Tuning an antibody Fv against a Spo0E family phosphatase

The target is the Spo0E family sporulation regulatory protein-aspartic acid phosphatase from Anaerobacillus.

Target sequence: MHRDLKNKKMLEEIETARKKMIQLAYENPLNSKEVVDASTKLDKLLNVYNNIDISKKAKTLVHS

Starting antibody Fv: VH: QITLKESGPTLVKPTQTLTLTCTFSGFSLSAGLVGVSWIRQPPGKALEWLASIWGEELEFNNPSLKSRLTVTKDTSKNQVVLTMTNMDPVDTATYYCARLLFLGGLVLVLDVWGQGTLVTVSS VL: DIQMTQSPSSLSTSVGDRVTITCRASQGISNNLAWYQQKPGKAPKLLIYAASTLQSGVASRFSGSGSGTDFTFTISSLQPEDVATYFCQQMRNIRTTFGQGTKLEIK

All structures and binding effects here come from computer modelling, not from measurement.

Candidate 1 is H:F102L+L:M91F (H: and L: mark the binder's heavy and light chains, each numbered sequentially; target residues have no prefix). H:F102 rests against M21 and L30, while L:M91 only grazes L30. Is this a worse binder than the starting design?

Result: No, it is predicted to bind better, and it becomes the template, the best design so far, on which further swaps are made. H:L102 keeps M21 but gives up L30, L:F91 still only grazes L30, and H:L106 loses V35. These contacts do not explain the gain.

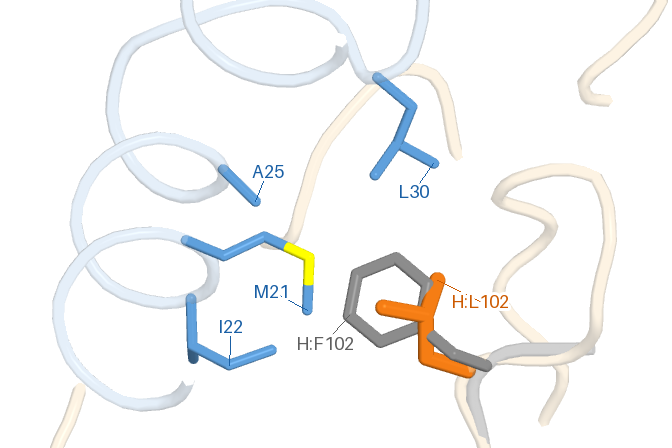
H:F102L near M21, I22, A25 and L30, with the old side chain gray, the new one orange and target residues blue. Dashes in these pictures mark polar contacts in a single prediction; a bond that most other predictions lack is treated as absent in the text.

Candidate 2 is L:F91Y+L:I94L. L:F91 brushes L30, and L:I94 lies against I22, A25 and Y26, with a backbone hydrogen bond to A25. Would these swaps hurt the binder's grip?

Result: Yes, they are expected to weaken binding, so the template stays. Both positions keep their contacts, but the pose shifts. H:G32 and H:W54 engage R18 and H:L33 reaches A58, while H:E57 loses its salt bridge to K19, and H:L58 and H:F60 leave Q23. Small light-chain changes may thus unsettle the heavy chain's fit.

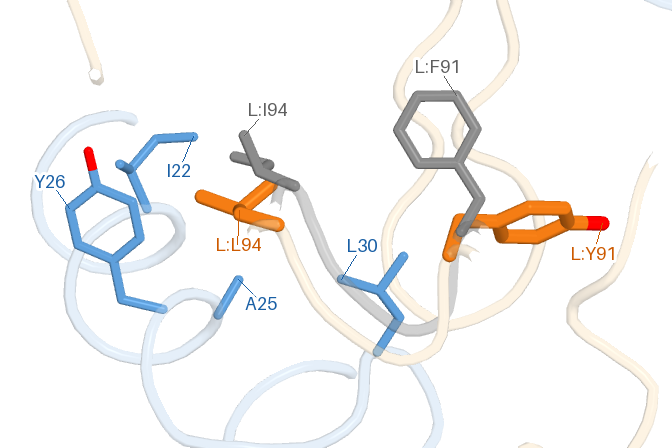
L:F91Y+L:I94L near I22, A25, Y26 and L30, with the old binder laid onto the new pose.

Candidate 3 is H:G32E+L:R92V. H:G32 skims R18, while L:R92 leans on P29 and shares a backbone hydrogen bond with L30. Does the pair improve complementarity at the interface?

Result: No, predicted binding worsens greatly. H:E32 only brushes K59, L:V92 keeps both of the arginine's contacts, and L:I94 loses I22. The visible change is modest, but replacing a flexible glycine or adding a beta-branched valine could strain a loop.

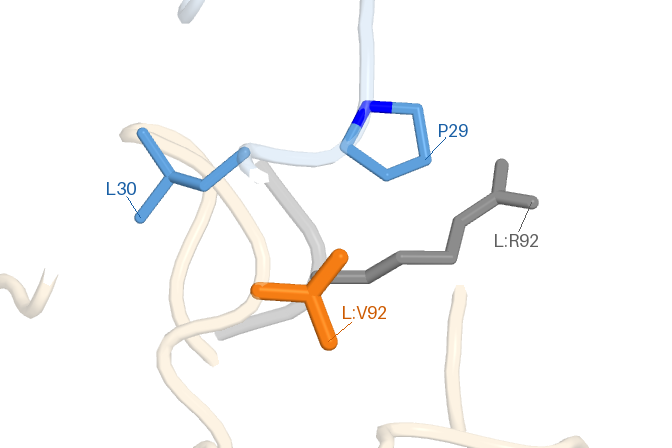
L:R92V beside P29 and L30.

Candidate 4 is H:E57D+H:L110M. H:E57 lies along K19 and forms a salt bridge with it, while H:L110 has no lasting target contact. Is this a worse binder than the template?

Result: No, it is computed to bind better, and both swaps enter the template. H:D57 keeps the salt bridge without the packing, H:M110 stays off the target, and H:L106 regains V35. The shorter acid may pair more easily with K19, or the methionine may reposition CDR-H3.

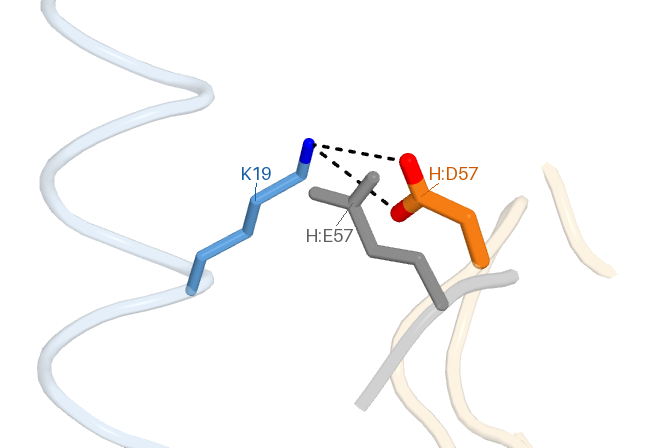
H:E57D beside K19.

Candidate 5 is H:A31W+H:R99Q. Neither original residue touches the target consistently. Would this variant loosen the binder's hold?

Result: Yes, modelled binding weakens. H:W31 and H:V34 now press on the target's L61, and H:Q99 grazes it. Contact so near the target's C-terminus may be worth little, or the arginine may have supported CDR-H3.

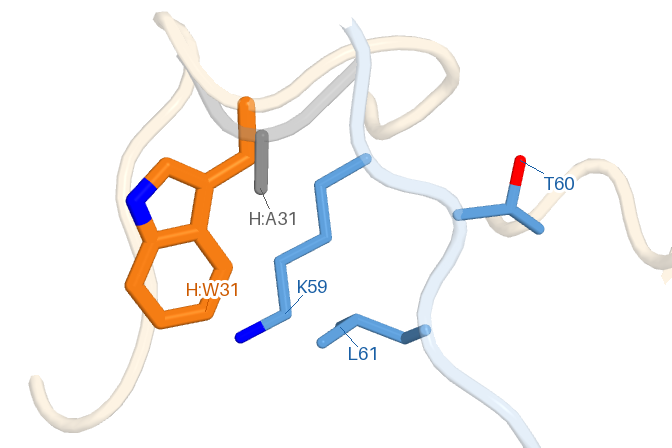
H:A31W near K59, T60 and L61.

Candidate 6 is H:L58T+L:R92Y. H:L58 covers K19, I22 and Q23, while L:R92 meets P29 and the L30 backbone. Do these swaps improve the fit to the target?

Result: No, binding is predicted to be far worse. H:T58 scarcely reaches K19, and although L:Y92 keeps the old contacts, neighbouring L:N93 loses its hydrogen bond to the Y26 backbone. Threonine is probably too short and polar to cover this helix face, though either loss could matter.

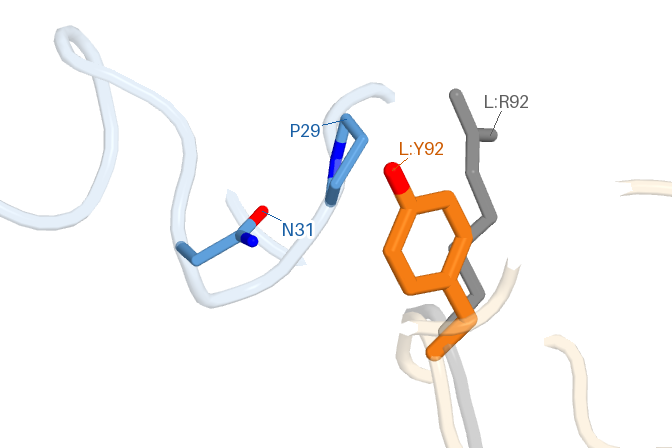
L:R92Y near P29 and N31.

Candidate 7 is H:F60L+H:G104P. H:F60 spans I22, Q23 and Y26, while H:G104 makes no stable contact. Is the Fv a worse binder after these swaps?

Result: No, it is predicted to bind better and becomes the template. H:L60 retains only Y26 and H:P104 stays clear of the target, so the contacts offer no explanation. Proline might stiffen CDR-H3 in a useful shape, but neither swap is tested alone.

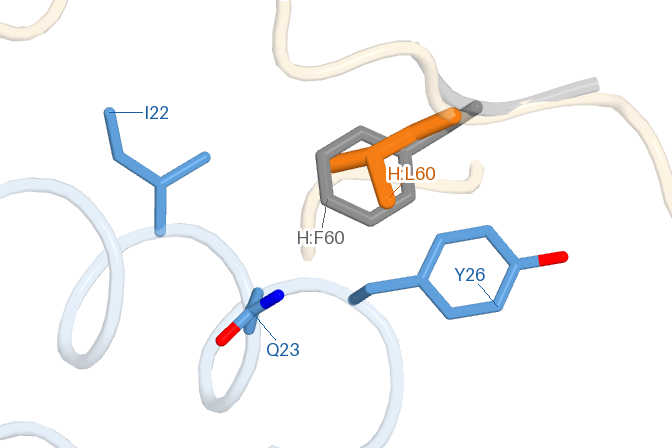
H:F60L near I22, Q23 and Y26.

Candidate 8 is H:N61Y+L:N93E. H:N61 bonds to Y26 through its own backbone, while the L:N93 side chain hydrogen-bonds to the Y26 backbone. Would the variant hurt the binder's grip?

Result: Yes, predicted binding weakens greatly. No reliable pose emerges, so new contacts cannot be read. Glutamate cannot donate a hydrogen bond as asparagine can, and the bulky tyrosine may also crowd the site.

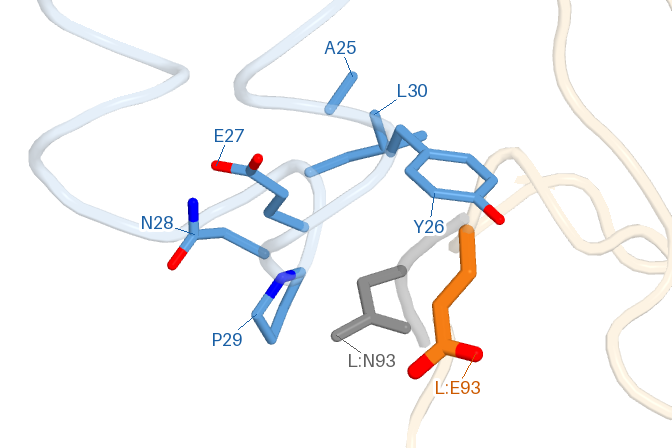
L:N93E with the target stretch from A25 to L30.

Candidate 9 is H:L58R+L:I94F. H:L58 contacts K19, I22 and Q23, and L:I94 fits against I22, A25 and Y26. Does this pair improve complementarity?

Result: No, computed binding is much worse, and the binder cannot be placed with confidence. Arginine would bring positive charge close to K19, and phenylalanine may be too large for the isoleucine's niche.

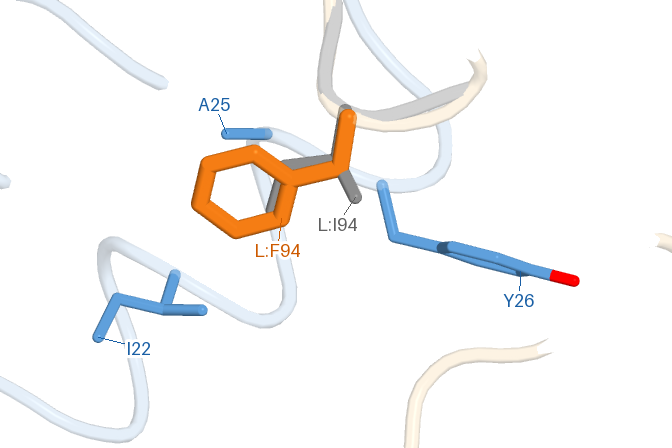
L:I94F near I22, A25 and Y26, with the variant laid onto the earlier pose.

Candidate 10 is H:G32Y+L:R95W. H:G32 grazes R18. L:R95 lies against Y26, hydrogen-bonds to its backbone and forms a salt bridge with E27. Is this a worse binder than the template?

Result: Yes, it is expected to bind worse. H:Y32 gains packing against I14, R18 and L46, but L:W95 has no persistent contact. The added surface apparently fails to repay the loss of the arginine's charge pairing, hydrogen bond and packing.

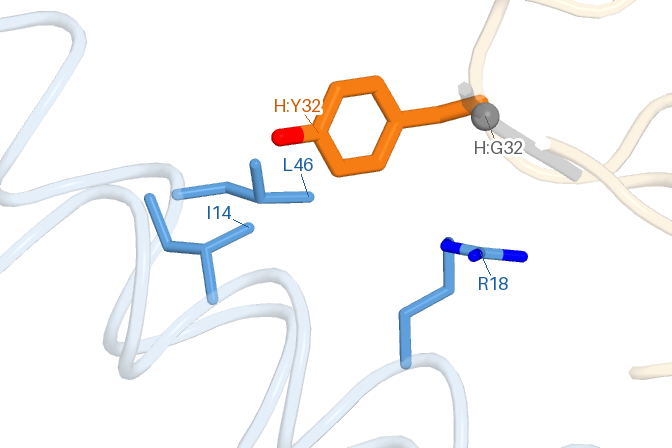
H:G32Y near I14, R18 and L46.

Candidate 11 is H:L102F+H:G105T. H:L102 rests on M21, and H:G105 has no regular partner on the target. Would these swaps weaken the binder's hold?

Result: No, predicted binding holds about steady, and the template is kept. The restored H:F102 touches M21, A25 and L30, H:T105 adds no contact, and H:L106 loses V35. Gains and losses may cancel, and either hydrophobic residue seems acceptable at H:102.

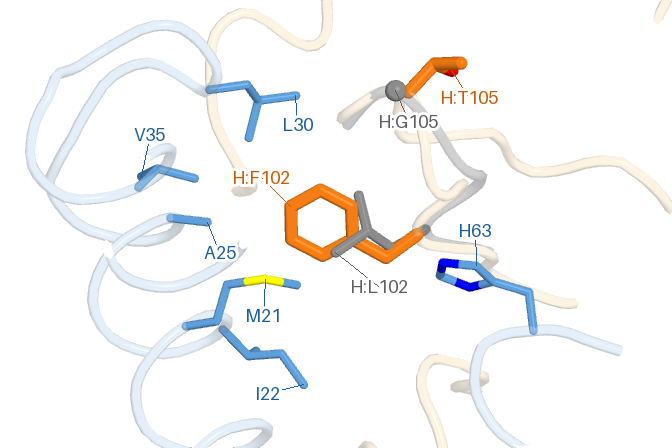
H:L102F+H:G105T with M21, A25, L30 and V35.

Candidate 12 is H:G32P+H:L106V. H:G32 skims R18, while H:L106 reaches across L30, V35, V36 and S39. Do the swaps make the surfaces match better?

Result: No, modelled binding worsens. H:V106 keeps only L30, H:P32 still skims R18, and H:L33 loses M21. Valine is probably too short to reach the helix bearing V35, and proline may displace its neighbour.

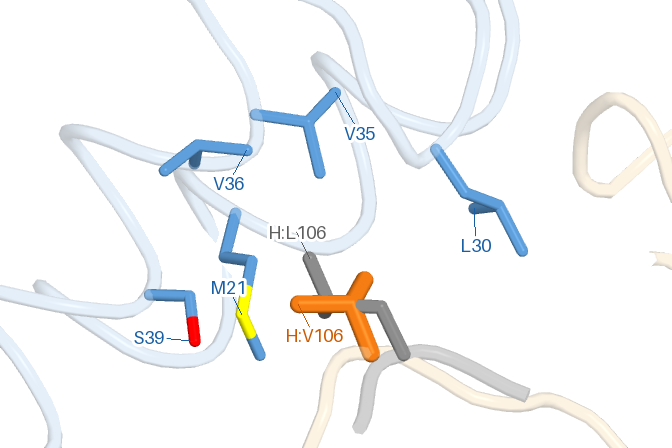
H:L106V near M21, L30, V35, V36 and S39.

Candidate 13 is H:W54F+H:G105T. H:W54 sits against I22, and H:G105 makes no lasting contact. Is the Fv a worse binder after this change?

Result: No, it is predicted to bind about the same, and the template stays. H:F54 still meets I22 and H:T105 again stays off the target. A smaller aromatic ring appears sufficient here.

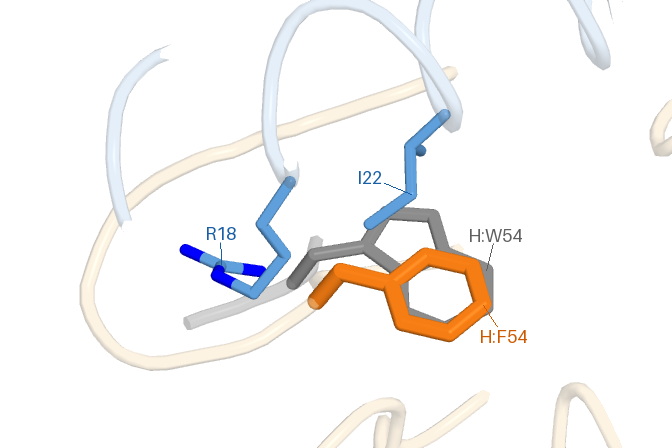
H:W54F near R18 and I22.

Candidate 14 is L:N93D+L:I94L. L:N93 hydrogen-bonds to the Y26 backbone, and L:I94 contacts I22, A25 and Y26. Would this variant hurt the grip on the target?

Result: Yes, binding is expected to weaken sharply. L:L94 keeps the isoleucine's contacts, but L:D93 loses the hydrogen bond and only brushes A25, Y26, N28, P29 and L30. Trading an amide donor for a negative charge is the likely main cost, though L:I94L also appears in the unfavorable candidate 2.

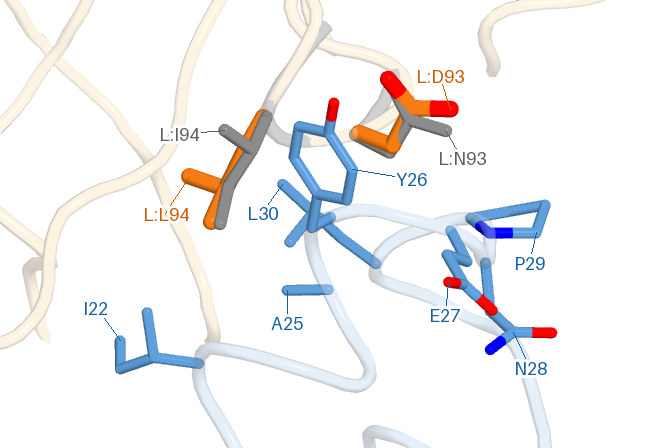
L:N93D+L:I94L with I22 and the stretch from A25 to L30.

Candidate 15 is H:A31G+H:V107T. In this template H:A31 lightly touches R18, while H:V107 has no stable contact. Does the pair improve complementarity?

Result: No, computed binding is essentially unchanged, and the swaps are not kept. H:G31 still grazes R18, H:T107 stays off the target, and H:L33 picks up L42. Both positions seem peripheral enough to tolerate small changes.

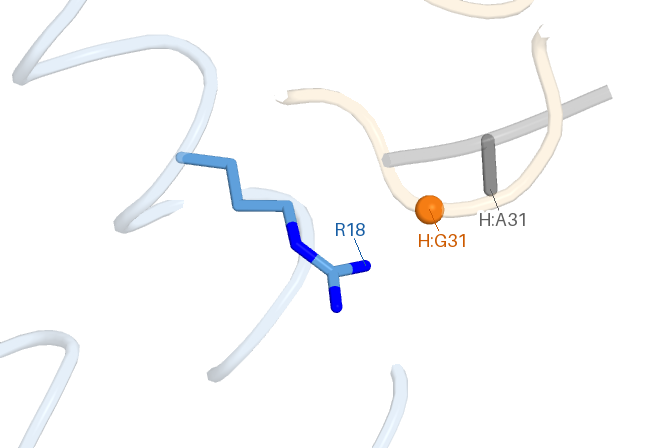
H:A31G beside R18.

Candidate 16 is L:F91L+L:N93H. L:F91 brushes L30, and L:N93 bonds to the Y26 backbone. Is this a worse binder than the template?

Result: Yes, it is predicted to bind far worse, with no dependable pose. Histidine can donate a hydrogen bond, but its ring may not fit where asparagine does. Losing the aromatic ring at L:91 may contribute too.

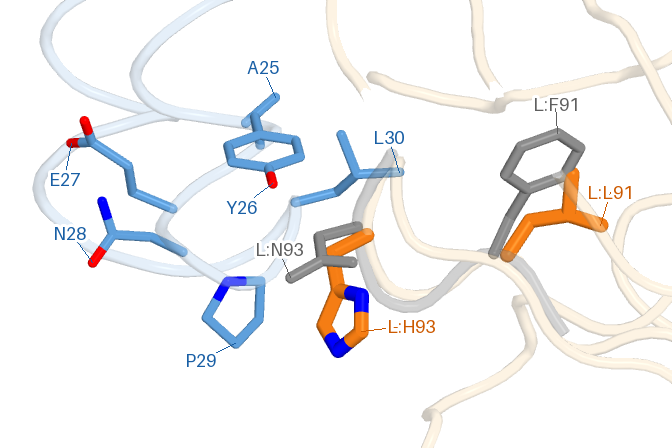
L:F91L+L:N93H with the target stretch from A25 to L30.

Candidate 17 is H:E56D+L:F91N. H:E56 makes glancing contact with E15, R18 and K19, as L:F91 does with L30. Would these swaps loosen the binder's grip?

Result: Yes, modelled binding weakens greatly, and the pose shifts. H:D56 forms a salt bridge with R18 and lies against K19, but sits near the like-charged E15. L:N91 and H:L108 both lose L30, and H:L33 loses M21. Charge repulsion, a polar residue beside a hydrophobic patch, or both could be responsible.

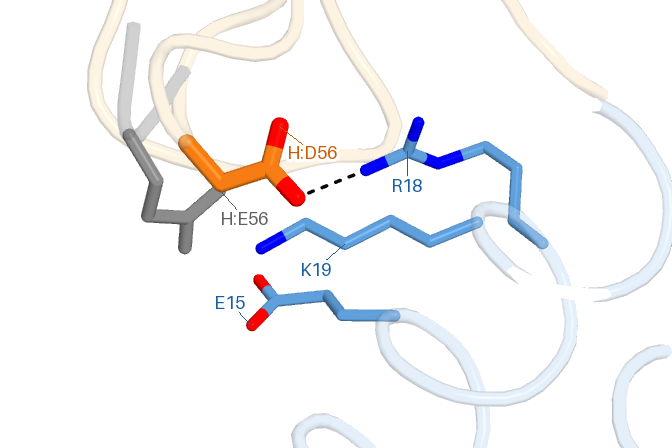
H:E56D near E15, R18 and K19, with the old binder laid onto the new pose.

Candidate 18 is H:L106Y+L:I94F. H:L106 covers L30, V35, V36 and S39, and L:I94 nestles against I22, A25 and Y26. Do these swaps improve the fit at the interface?

Result: No, predicted binding is far worse, and no trustworthy pose is found. Either ring may overfill a site suited to an aliphatic side chain. L:I94F accompanies the same outcome in candidate 9, which makes it a suspect without isolating it.

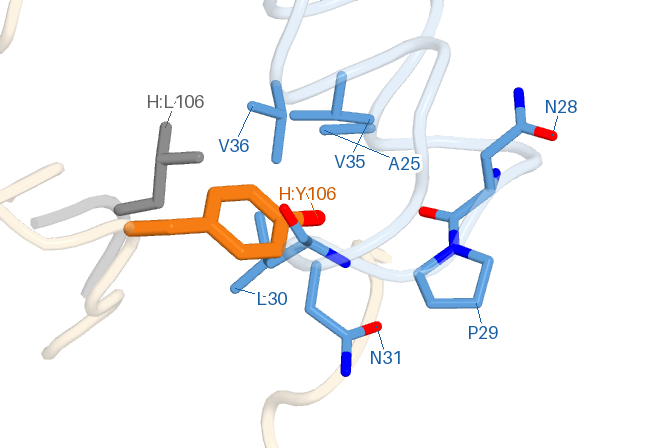
H:L106Y near L30, V35 and V36, with the variant laid onto the earlier pose.

The best design overall is candidate 7, which carries H:E57D+H:F60L+H:F102L+H:G104P+H:L110M+L:M91F. It is predicted to bind far better than the start, and its interface is modelled with moderate confidence.

Final sequence: VH: QITLKESGPTLVKPTQTLTLTCTFSGFSLSAGLVGVSWIRQPPGKALEWLASIWGEDLELNNPSLKSRLTVTKDTSKNQVVLTMTNMDPVDTATYYCARLLLLPGLVLVMDVWGQGTLVTVSS VL: DIQMTQSPSSLSTSVGDRVTITCRASQGISNNLAWYQQKPGKAPKLLIYAASTLQSGVASRFSGSGSGTDFTFTISSLQPEDVATYFCQQFRNIRTTFGQGTKLEIK

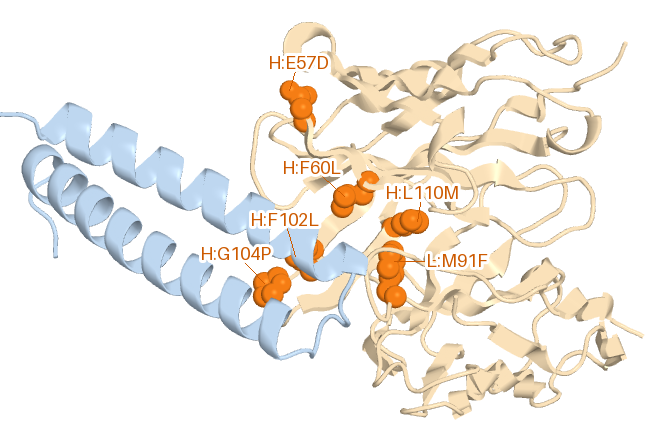
The final complex, with the target pale blue, the binder pale orange and side chains that differ from the start as orange spheres.

For this target, the predictions favor hydrophobic cover over two helices and the loop between them. H:L33, H:W54, H:L58, H:L60 and H:L102 cover the face around M21, I22 and Y26. H:L106 and H:L108 meet L30, with H:L106 extending to V35, V36 and S39. Leucine is favored at H:58 and H:106, whereas H:54 and H:102 also accept phenylalanine.

They also favor a closely matched CDR-L3: phenylalanine at L:91, arginine at L:92 against P29, asparagine at L:93 bonding to the Y26 backbone, isoleucine at L:94, and arginine at L:95 pairing with E27. Backbone hydrogen bonds to A25 and L30 anchor this loop.

Because the swaps come in pairs, each warning is an inference. The predictions disfavor replacing L:N93 or L:R95, shortening H:L58 or H:L106, placing rings at L:94 or H:106, adding polarity at L:91, and giving up the glycine at H:32. Extra contacts at the rim of the site do not by themselves mean better predicted binding.